# Substitutions in a minibinder against TsaE

The target is tRNA threonylcarbamoyladenosine biosynthesis protein TsaE from Staphylococcus agnetis.

Target sequence: MIKINNLDDLQQFAVKLTSLLTSGDVILLEGDLGAGKTTLSQMVGRALGVKRTINSPTFNIIKSYQGSQLAFHHMDCYRLEDSDEDLGFDEYFEDDAITMIEWSQFIEAYLPSHFLRLTIHVIDENTRTIDIDAAGVHFEQVKEALEHD

Starting binder: QERKERIKRKKEWFKEAIKEIKADEKELEAVEKRLAAGEDVDEAEDIEFELKNDLKVDRIQLEELAKYLLKNTGNEKYWKEYLKVAKSSDYRQ

Structure prediction before any mutation:
Amino acid sequence: MIKINNLDDLQQFAVKLTSLLTSGDVILLEGDLGAGKTTLSQMVGRALGVKRTINSPTFNIIKSYQGSQLAFHHMDCYRLEDSDEDLGFDEYFEDDAITMIEWSQFIEAYLPSHFLRLTIHVIDENTRTIDIDAAGVHFEQVKEALEHD
Amino acid sequence: QERKERIKRKKEWFKEAIKEIKADEKELEAVEKRLAAGEDVDEAEDIEFELKNDLKVDRIQLEELAKYLLKNTGNEKYWKEYLKVAKSSDYRQ
């Protein structure tokens, strides 16, 4: 469990997280509306060297950006609630990229077996906690590094 | 009730997907001219990357929406409109 007391803490978390990620890594973001999922995604994209404005992919579902070394795929699957459409998800997970997915439960059937799951809990107006669940050895090491800094 | 609401949303999304594809195709053409002219190459390459990916997703989404609407309304206009957009840069068919 990681405690986030302000946006600076969230930024520091995003930078540290990004430093531990490698090509093909998939991060699942969970939490209520307003928890900070999109903000965290934007911070990770920035840490990857994306220079362009990162906008919510609500309508587009998937928005892709070029970072300094890796591409960044930002997904918001909210619109897929009543769908089982395949938008070519495997291509993104196999890409030389980092993928961050909001509302991933709506594409459960397409998710890879290895991922890092971040659950953002709202404590109050300025405070969040982040619970980390890892699937796979690489992500277990990422989780340990994040929790034992 | 939920089915009718779902069909209504899919019709709205179908219209929006067409609008976005047309806007992105126009913007992509402009960016490719900037690249050919050697103007702001780094930024133009990033924009091109984004637009090509946006178009890929939106075209897949449009096809899926057209299939859904044909199946659930029986109206062939959605599939026919998809086919016109799939030819995107030329109306030769």
């Amino acid at each position: 469990m990681i405690k986030i007391n302000n946006l600076d803490d969230l930024q520091q978390f995003a930078v540290k997280l990004t430093s531990l990620l490698t090509s093909g890594d998939v991060i699942l973001l969970e939490g209520d509306l307003g928890a900070g999922k999109t903000t965290l995604s934007q911070m990770v994209g920035r840490a990857l060297g994306v220079k362009r404005t990162i906008n919510s992919p609500t309508f587009n579902i998937i928005k892709s950006y070029q970072g300094s070394q890796l591409a960044f795929h930002h997904m918001d699957c909210y619109r897929l609630e009543d769908s089982d459409e395949d938008l070519g998800f495997d291509e993104y997970f196999e890409d030389d990229a980092i993928t961050m997915i909001e509302w991933s439960q709506f594409i459960e059937a397409y998710l890879p077996s290895h991922f890092l799951r971040l659950t953002i809990h709202v404590i109050d107006e300025n405070t969040r906690t982040i619970d980390i669940d890892a699937a796979g050895v690489h992500f277990e090491q990422v989780k340990e590094a994040l929790e034992h800094d | 009730q939920e089915r009718k609401e779902r069909i209504k949303r899919k019709k709205e999304w179908f219209k929006e997907a067409i609008k976005e594809i047309k806007a992105d195709e126009k913007e992509l053409e402009a960016v490719e001219k900037r690249l050919a002219a050697g103007e702001d190459v780094d930024e133009a390459e990033d924009i091109e990357f984004e637009l090509k990916n946006d178009l890929k997703v939106d075209r897949i989404q449009l096809e899926e929406l057209a299939k859904y609407l044909l199946k659930n309304t029986g109206n062939e206009k959605y599939w026919k409109e998809y086919l016109k957009v799939a030819k995107s840069s030329d109306y030769r068919q």

All structures and outcomes here are computed predictions, untested by experiment.

## 1. Q61R

Problem: Binder Gln61, in helix 2, grazes target Phe59, Asn60, Ile61, Arg79 and Leu87. Would Q61R strengthen the binder's grip?

Solution: No, the predicted grip is far weaker, so the starting design remains the baseline. No reliable pose emerges, perhaps because arginine brings bulk and positive charge near target Arg79.

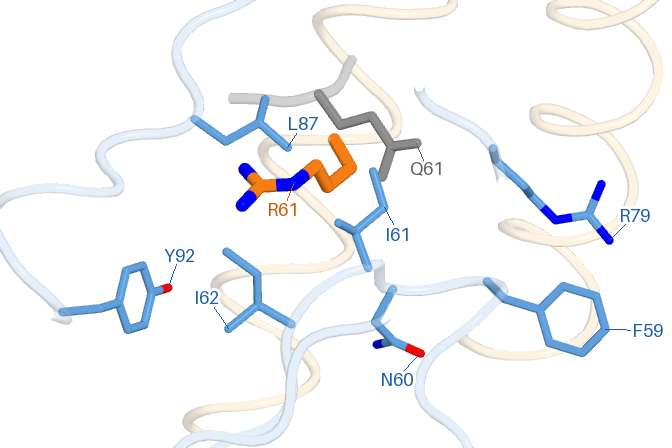
Q61R near target Phe59 and Arg79, with the old side chain gray, the new one orange and target residues blue. Only one of the repeated predictions is pictured each time, with dashes for its possible hydrogen bonds; the description keeps to bonds found in a majority of the models.

## 2. R9K/E50K

Problem: Binder Arg9 (helix 1) forms a salt bridge with target Asp82, while binder Glu50 (helix 2) bridges to target Arg52 and touches Tyr65. Would R9K/E50K make a stronger or weaker binder?

Solution: Much weaker, by prediction, with no dependable placement. Reversing the charge facing target Arg52 is a plausible cause, though Lys9 may contribute.

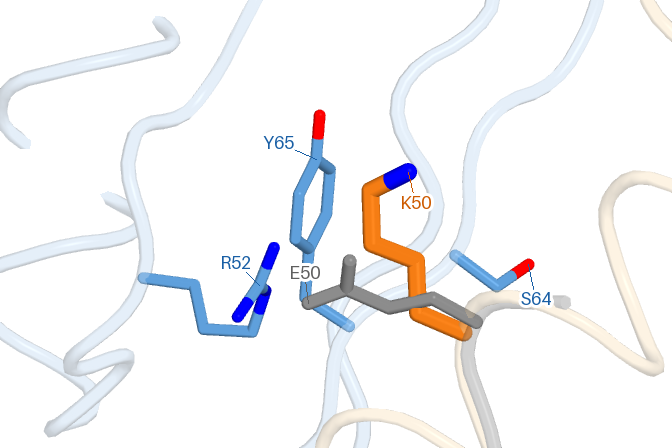
E50K beside target Arg52, Ser64 and Tyr65.

## 3. W13D

Problem: Binder Trp13, in helix 1, rests against target Arg79. True or false: W13D would outperform the baseline.

Solution: False, it is predicted to underperform badly, and its pose is uncertain. Aspartate could pair with arginine, but apparently cannot replace the ring's broad packing surface.

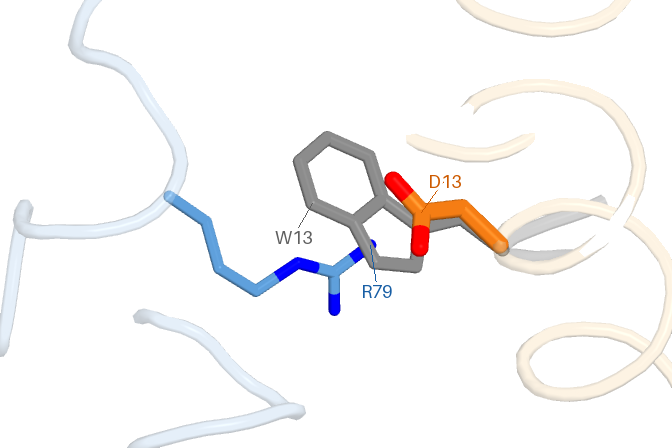
W13D overlaid on the earlier pose, beside target Arg79.

## 4. E64K

Problem: Binder Glu64, in helix 2, lies against target Glu85. What happens to binding with E64K?

Solution: Predicted binding stays about level, and the baseline is unchanged. Lys64 still touches target Glu85, suggesting that opposite charges alone gain little here.

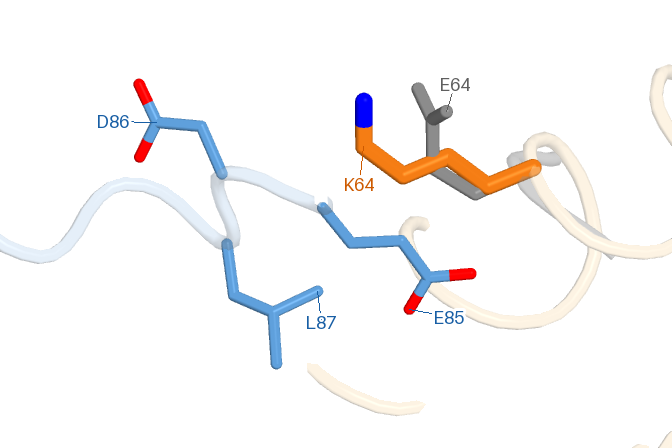
E64K near target Glu85, Asp86 and Leu87.

## 5. D46N/E50F

Problem: In helix 2, binder Asp46 touches target Arg52, the salt-bridge partner of binder Glu50. Would the D46N/E50F mutant lose grip?

Solution: Yes, its modelled grip loosens greatly, leaving no trustworthy pose. Removing both acids probably deprives target Arg52 of favorable charge, though their effects cannot be separated.

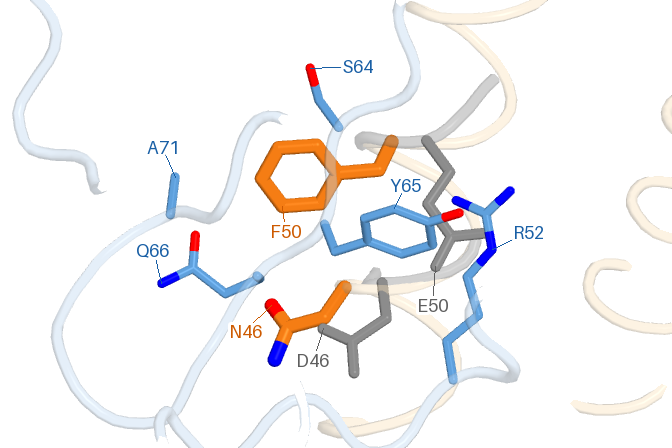
D46N/E50F near target Arg52, Tyr65 and Gln66.

## 6. D54Q

Problem: Binder Asp54, in helix 2, forms a salt bridge with target Lys63. Would D54Q strengthen the grip?

Solution: No, predicted binding is far weaker. Gln54 touches target Asn60 instead, and binder Lys10 loses its hydrogen bond to target Ser83. A neutral amide seems a poor replacement for the charge pair.

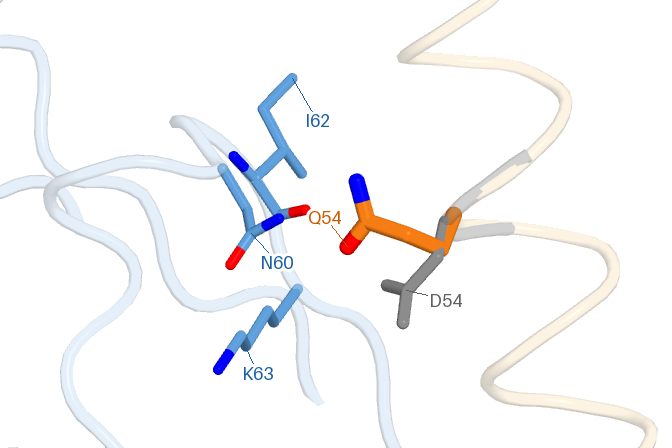
D54Q beside target Asn60, Ile62 and Lys63.

## 7. R6K/Q61R

Problem: Binder Arg6, in helix 1, touches target Asp82, and binder Gln61 brushes the target loops around Phe59 and Arg79. Would R6K/Q61R make a stronger or weaker binder?

Solution: Far weaker in the prediction, without a reliable pose. Q61R alone does similar damage, so this says little about R6K.

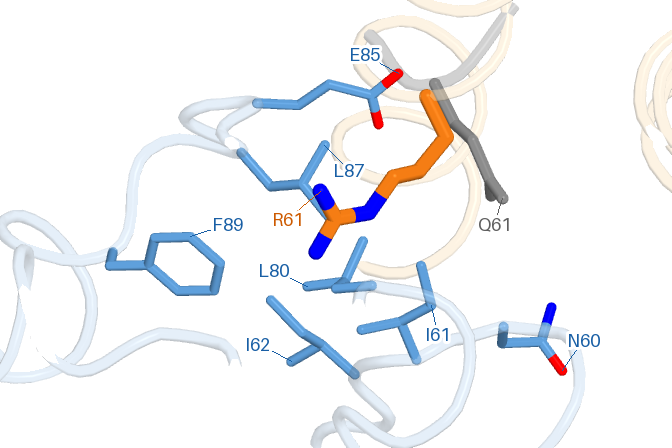
Q61R overlaid on the earlier pose, near target Asn60, Ile61 and Leu87.

## 8. E64N

Problem: Binder Glu64 sits against target Glu85. True or false: E64N would outperform the baseline.

Solution: True, it is predicted to bind better and becomes the baseline. Asn64 only skims target Glu85, Asp86 and Leu87. Elsewhere, binder Trp13 reaches target Phe59, and binder Asn53 gains hydrogen bonds to target Ser64 and the Ile62 backbone, while binder Lys10 loses its bond to target Ser83. Lysine also removes the negative charge, without benefit, so a short, neutral side chain may be what lets the helix settle.

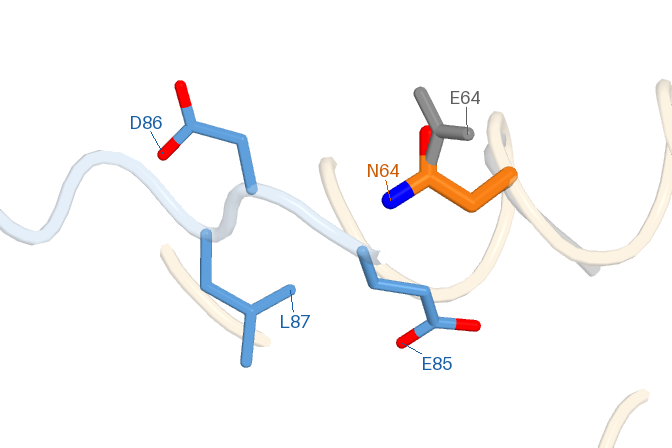
E64N near target Glu85, Asp86 and Leu87.

## 9. Q61R

Problem: Binder Gln61 now hydrogen-bonds to target Arg79 and the Phe59 backbone, and touches Ile61. What happens if Q61R is introduced here?

Solution: Predicted binding decreases. Arg61 keeps the backbone bond and contacts target Ile61 and Leu87, but probably repels nearby Arg79. Binder Trp13 and Asn53 lose their recent gains, although binder Glu16 now bridges to target Arg79.

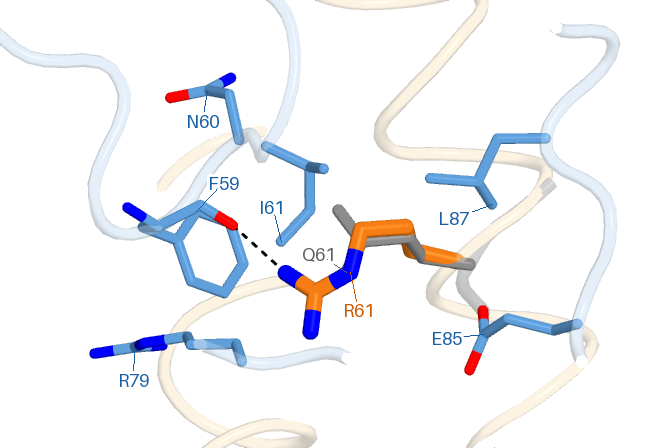
Q61R among target Phe59, Ile61, Arg79 and Leu87.

## 10. F49S/E50Y

Problem: In helix 2, binder Phe49 covers target Ser64, Tyr65, Gln66 and Ala71, while binder Glu50 pairs with target Arg52. Would F49S/E50Y lose grip?

Solution: Yes, the expected grip loosens sharply, and placement becomes uncertain. Losing aromatic packing and a salt bridge together is the likely reason.

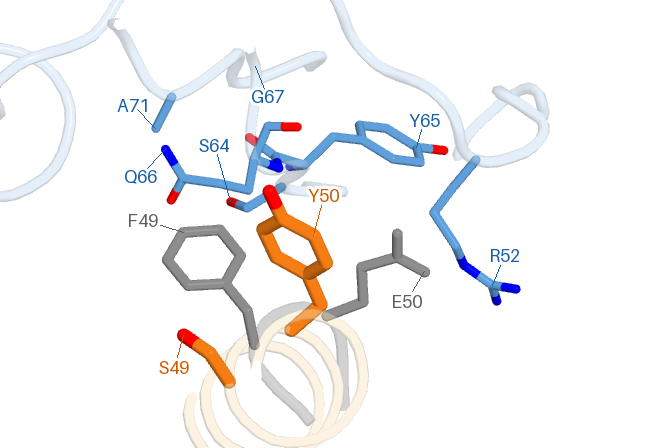
F49S/E50Y overlaid on the earlier pose, near target Arg52, Tyr65 and Ala71.

## 11. Q61Y/N64D

Problem: Binder Gln61 bonds to target Arg79 and the Phe59 backbone, while binder Asn64 lightly meets target Glu85. Would Q61Y/N64D strengthen the grip?

Solution: No, the computed grip weakens greatly. Tyr61 bonds to the target's Arg79 backbone, Asp64 bonds to target Ser83, and helix 1 gains salt bridges. These gains may be outweighed by Asp64 repelling target Glu85, and by lost backbone bonds to target Phe59 and Ile62.

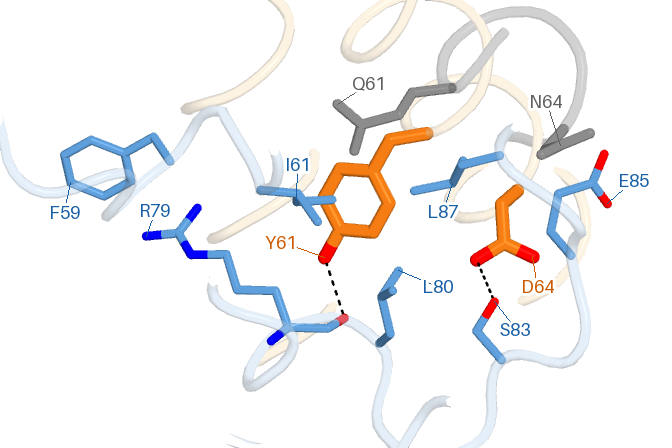
Q61Y/N64D near target Arg79, Ser83 and Glu85.

## 12. F49N

Problem: Binder Phe49 lies across target strand residues Ser64, Tyr65, Gln66 and Ala71. Would F49N make a stronger or weaker binder?

Solution: Much weaker, as modelled, with no convincing pose. A small polar amide probably cannot cover this patch as the ring does.

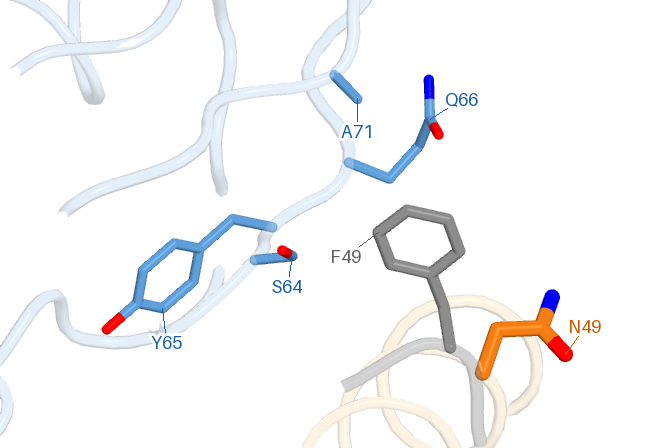
F49N beside target Ser64, Tyr65, Gln66 and Ala71.

## 13. D46T/Q61L

Problem: Binder Asp46 touches target Arg52, and binder Gln61 hydrogen-bonds to target Phe59 and Arg79. True or false: D46T/Q61L would outperform the baseline.

Solution: False, its predicted binding falls far short. Thr46 merely grazes target Gln66, Leu61 makes only faint contacts, and binder Phe49 slips off target Ser64 and Tyr65. Helix 1 gains contacts, but leucine's nonpolar side chain cannot replace glutamine's hydrogen bonds. Either substitution could be responsible.

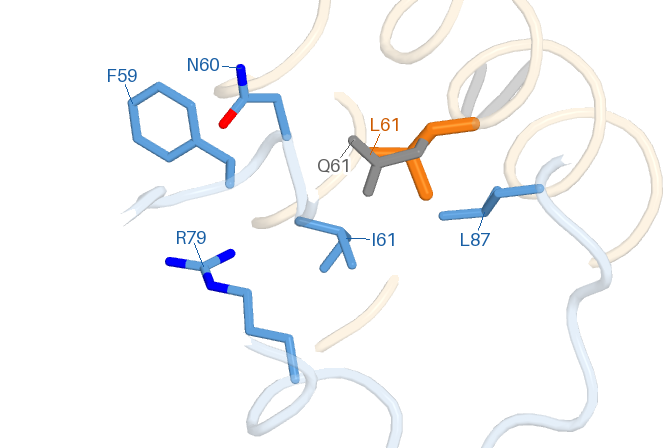
Q61L near target Phe59, Asn60, Arg79 and Leu87.

## 14. E50Y

Problem: Binder Glu50 pairs with target Arg52 and touches Tyr65. What happens to binding with E50Y alone?

Solution: Predicted binding drops steeply, and the pose is unresolved. Every replacement tried here removes the acid, suggesting that target Arg52 needs a negative partner.

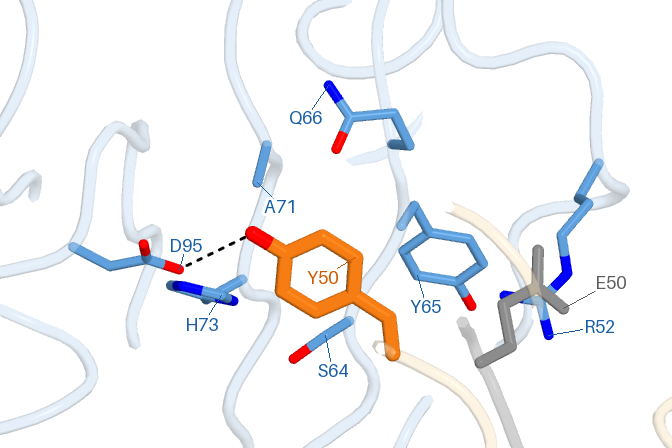
E50Y near target Arg52 and Tyr65.

## 15. E16I/I60R

Problem: Binder Glu16 (helix 1) rests on target Phe59, and binder Ile60 (helix 2) on target Leu87. Would E16I/I60R lose grip?

Solution: No, its predicted grip tightens, making it the baseline. Ile16 offers target Phe59 a nonpolar partner. Arg60 keeps contact with target Leu87, hydrogen-bonds to its backbone and forms a salt bridge with target Glu91. Both substitutions plausibly help, but neither is tested alone.

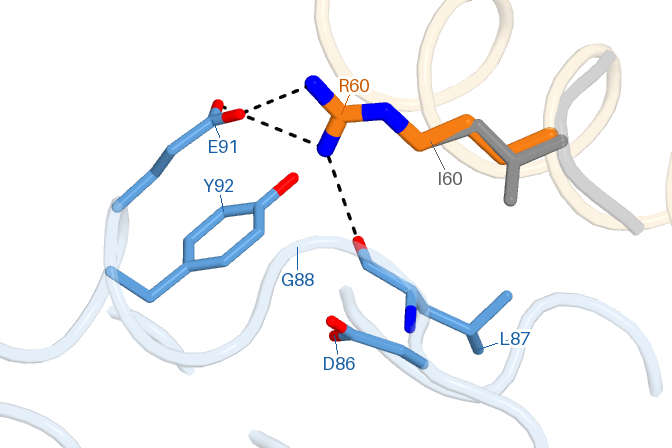
I60R beside target Leu87, Gly88 and Glu91.

## 16. L65F

Problem: Binder Leu65, in helix 2, has no consistent contact with the target. Would L65F strengthen the grip?

Solution: No, predicted binding stays roughly where it is, so the baseline keeps leucine. Phe65 reaches target Phe59, but that contact apparently adds little.

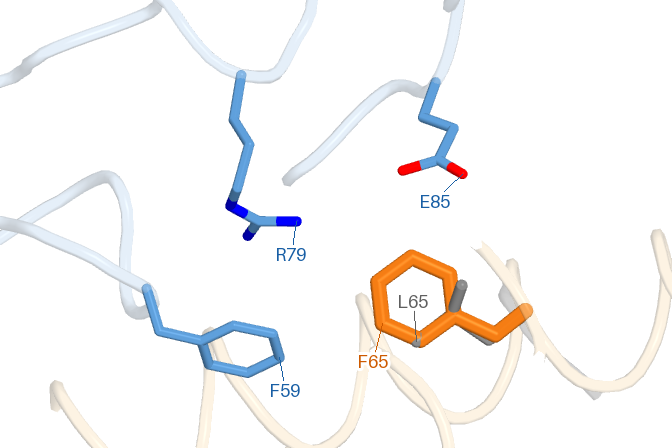
L65F near target Phe59, Arg79 and Glu85.

## What the predictions favor

The best design overall is mutant 15, which carries E16I/I60R/E64N and has a confidently predicted interface.

Final binder: QERKERIKRKKEWFKIAIKEIKADEKELEAVEKRLAAGEDVDEAEDIEFELKNDLKVDRRQLENLAKYLLKNTGNEKYWKEYLKVAKSSDYRQ

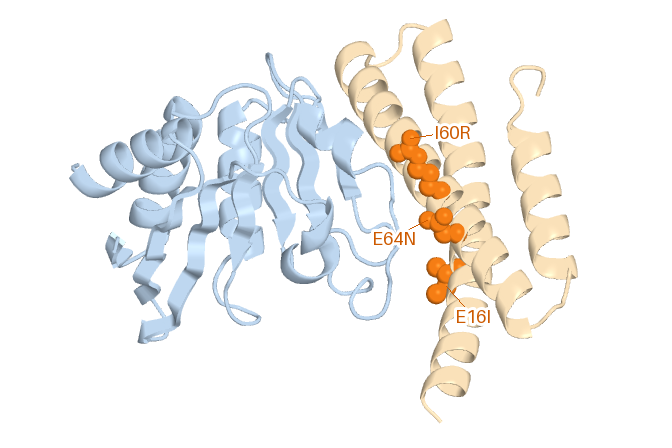
The final complex, with the target pale blue, the binder pale orange and the E16I/I60R/E64N side chains as orange spheres.

The predictions favor acids at binder positions 50 and 54, facing target Arg52 and Lys63. They also favor aromatic rings at binder position 49, over the target strands, and at 13, against target Phe59 and Arg79.

Along the target's loops, the preferred binder residues are glutamine at 61 for hydrogen bonding and a small, neutral asparagine at 64. Nonpolar Ile16 beside target Phe59 and positive Arg60 beside target Glu91 are supported as a pair.

The changes to avoid, by these predictions, are removing those acids, replacing those rings with small polar groups, and putting arginine at binder position 61, near target Arg79. Added contacts alone do not ensure stronger predicted binding.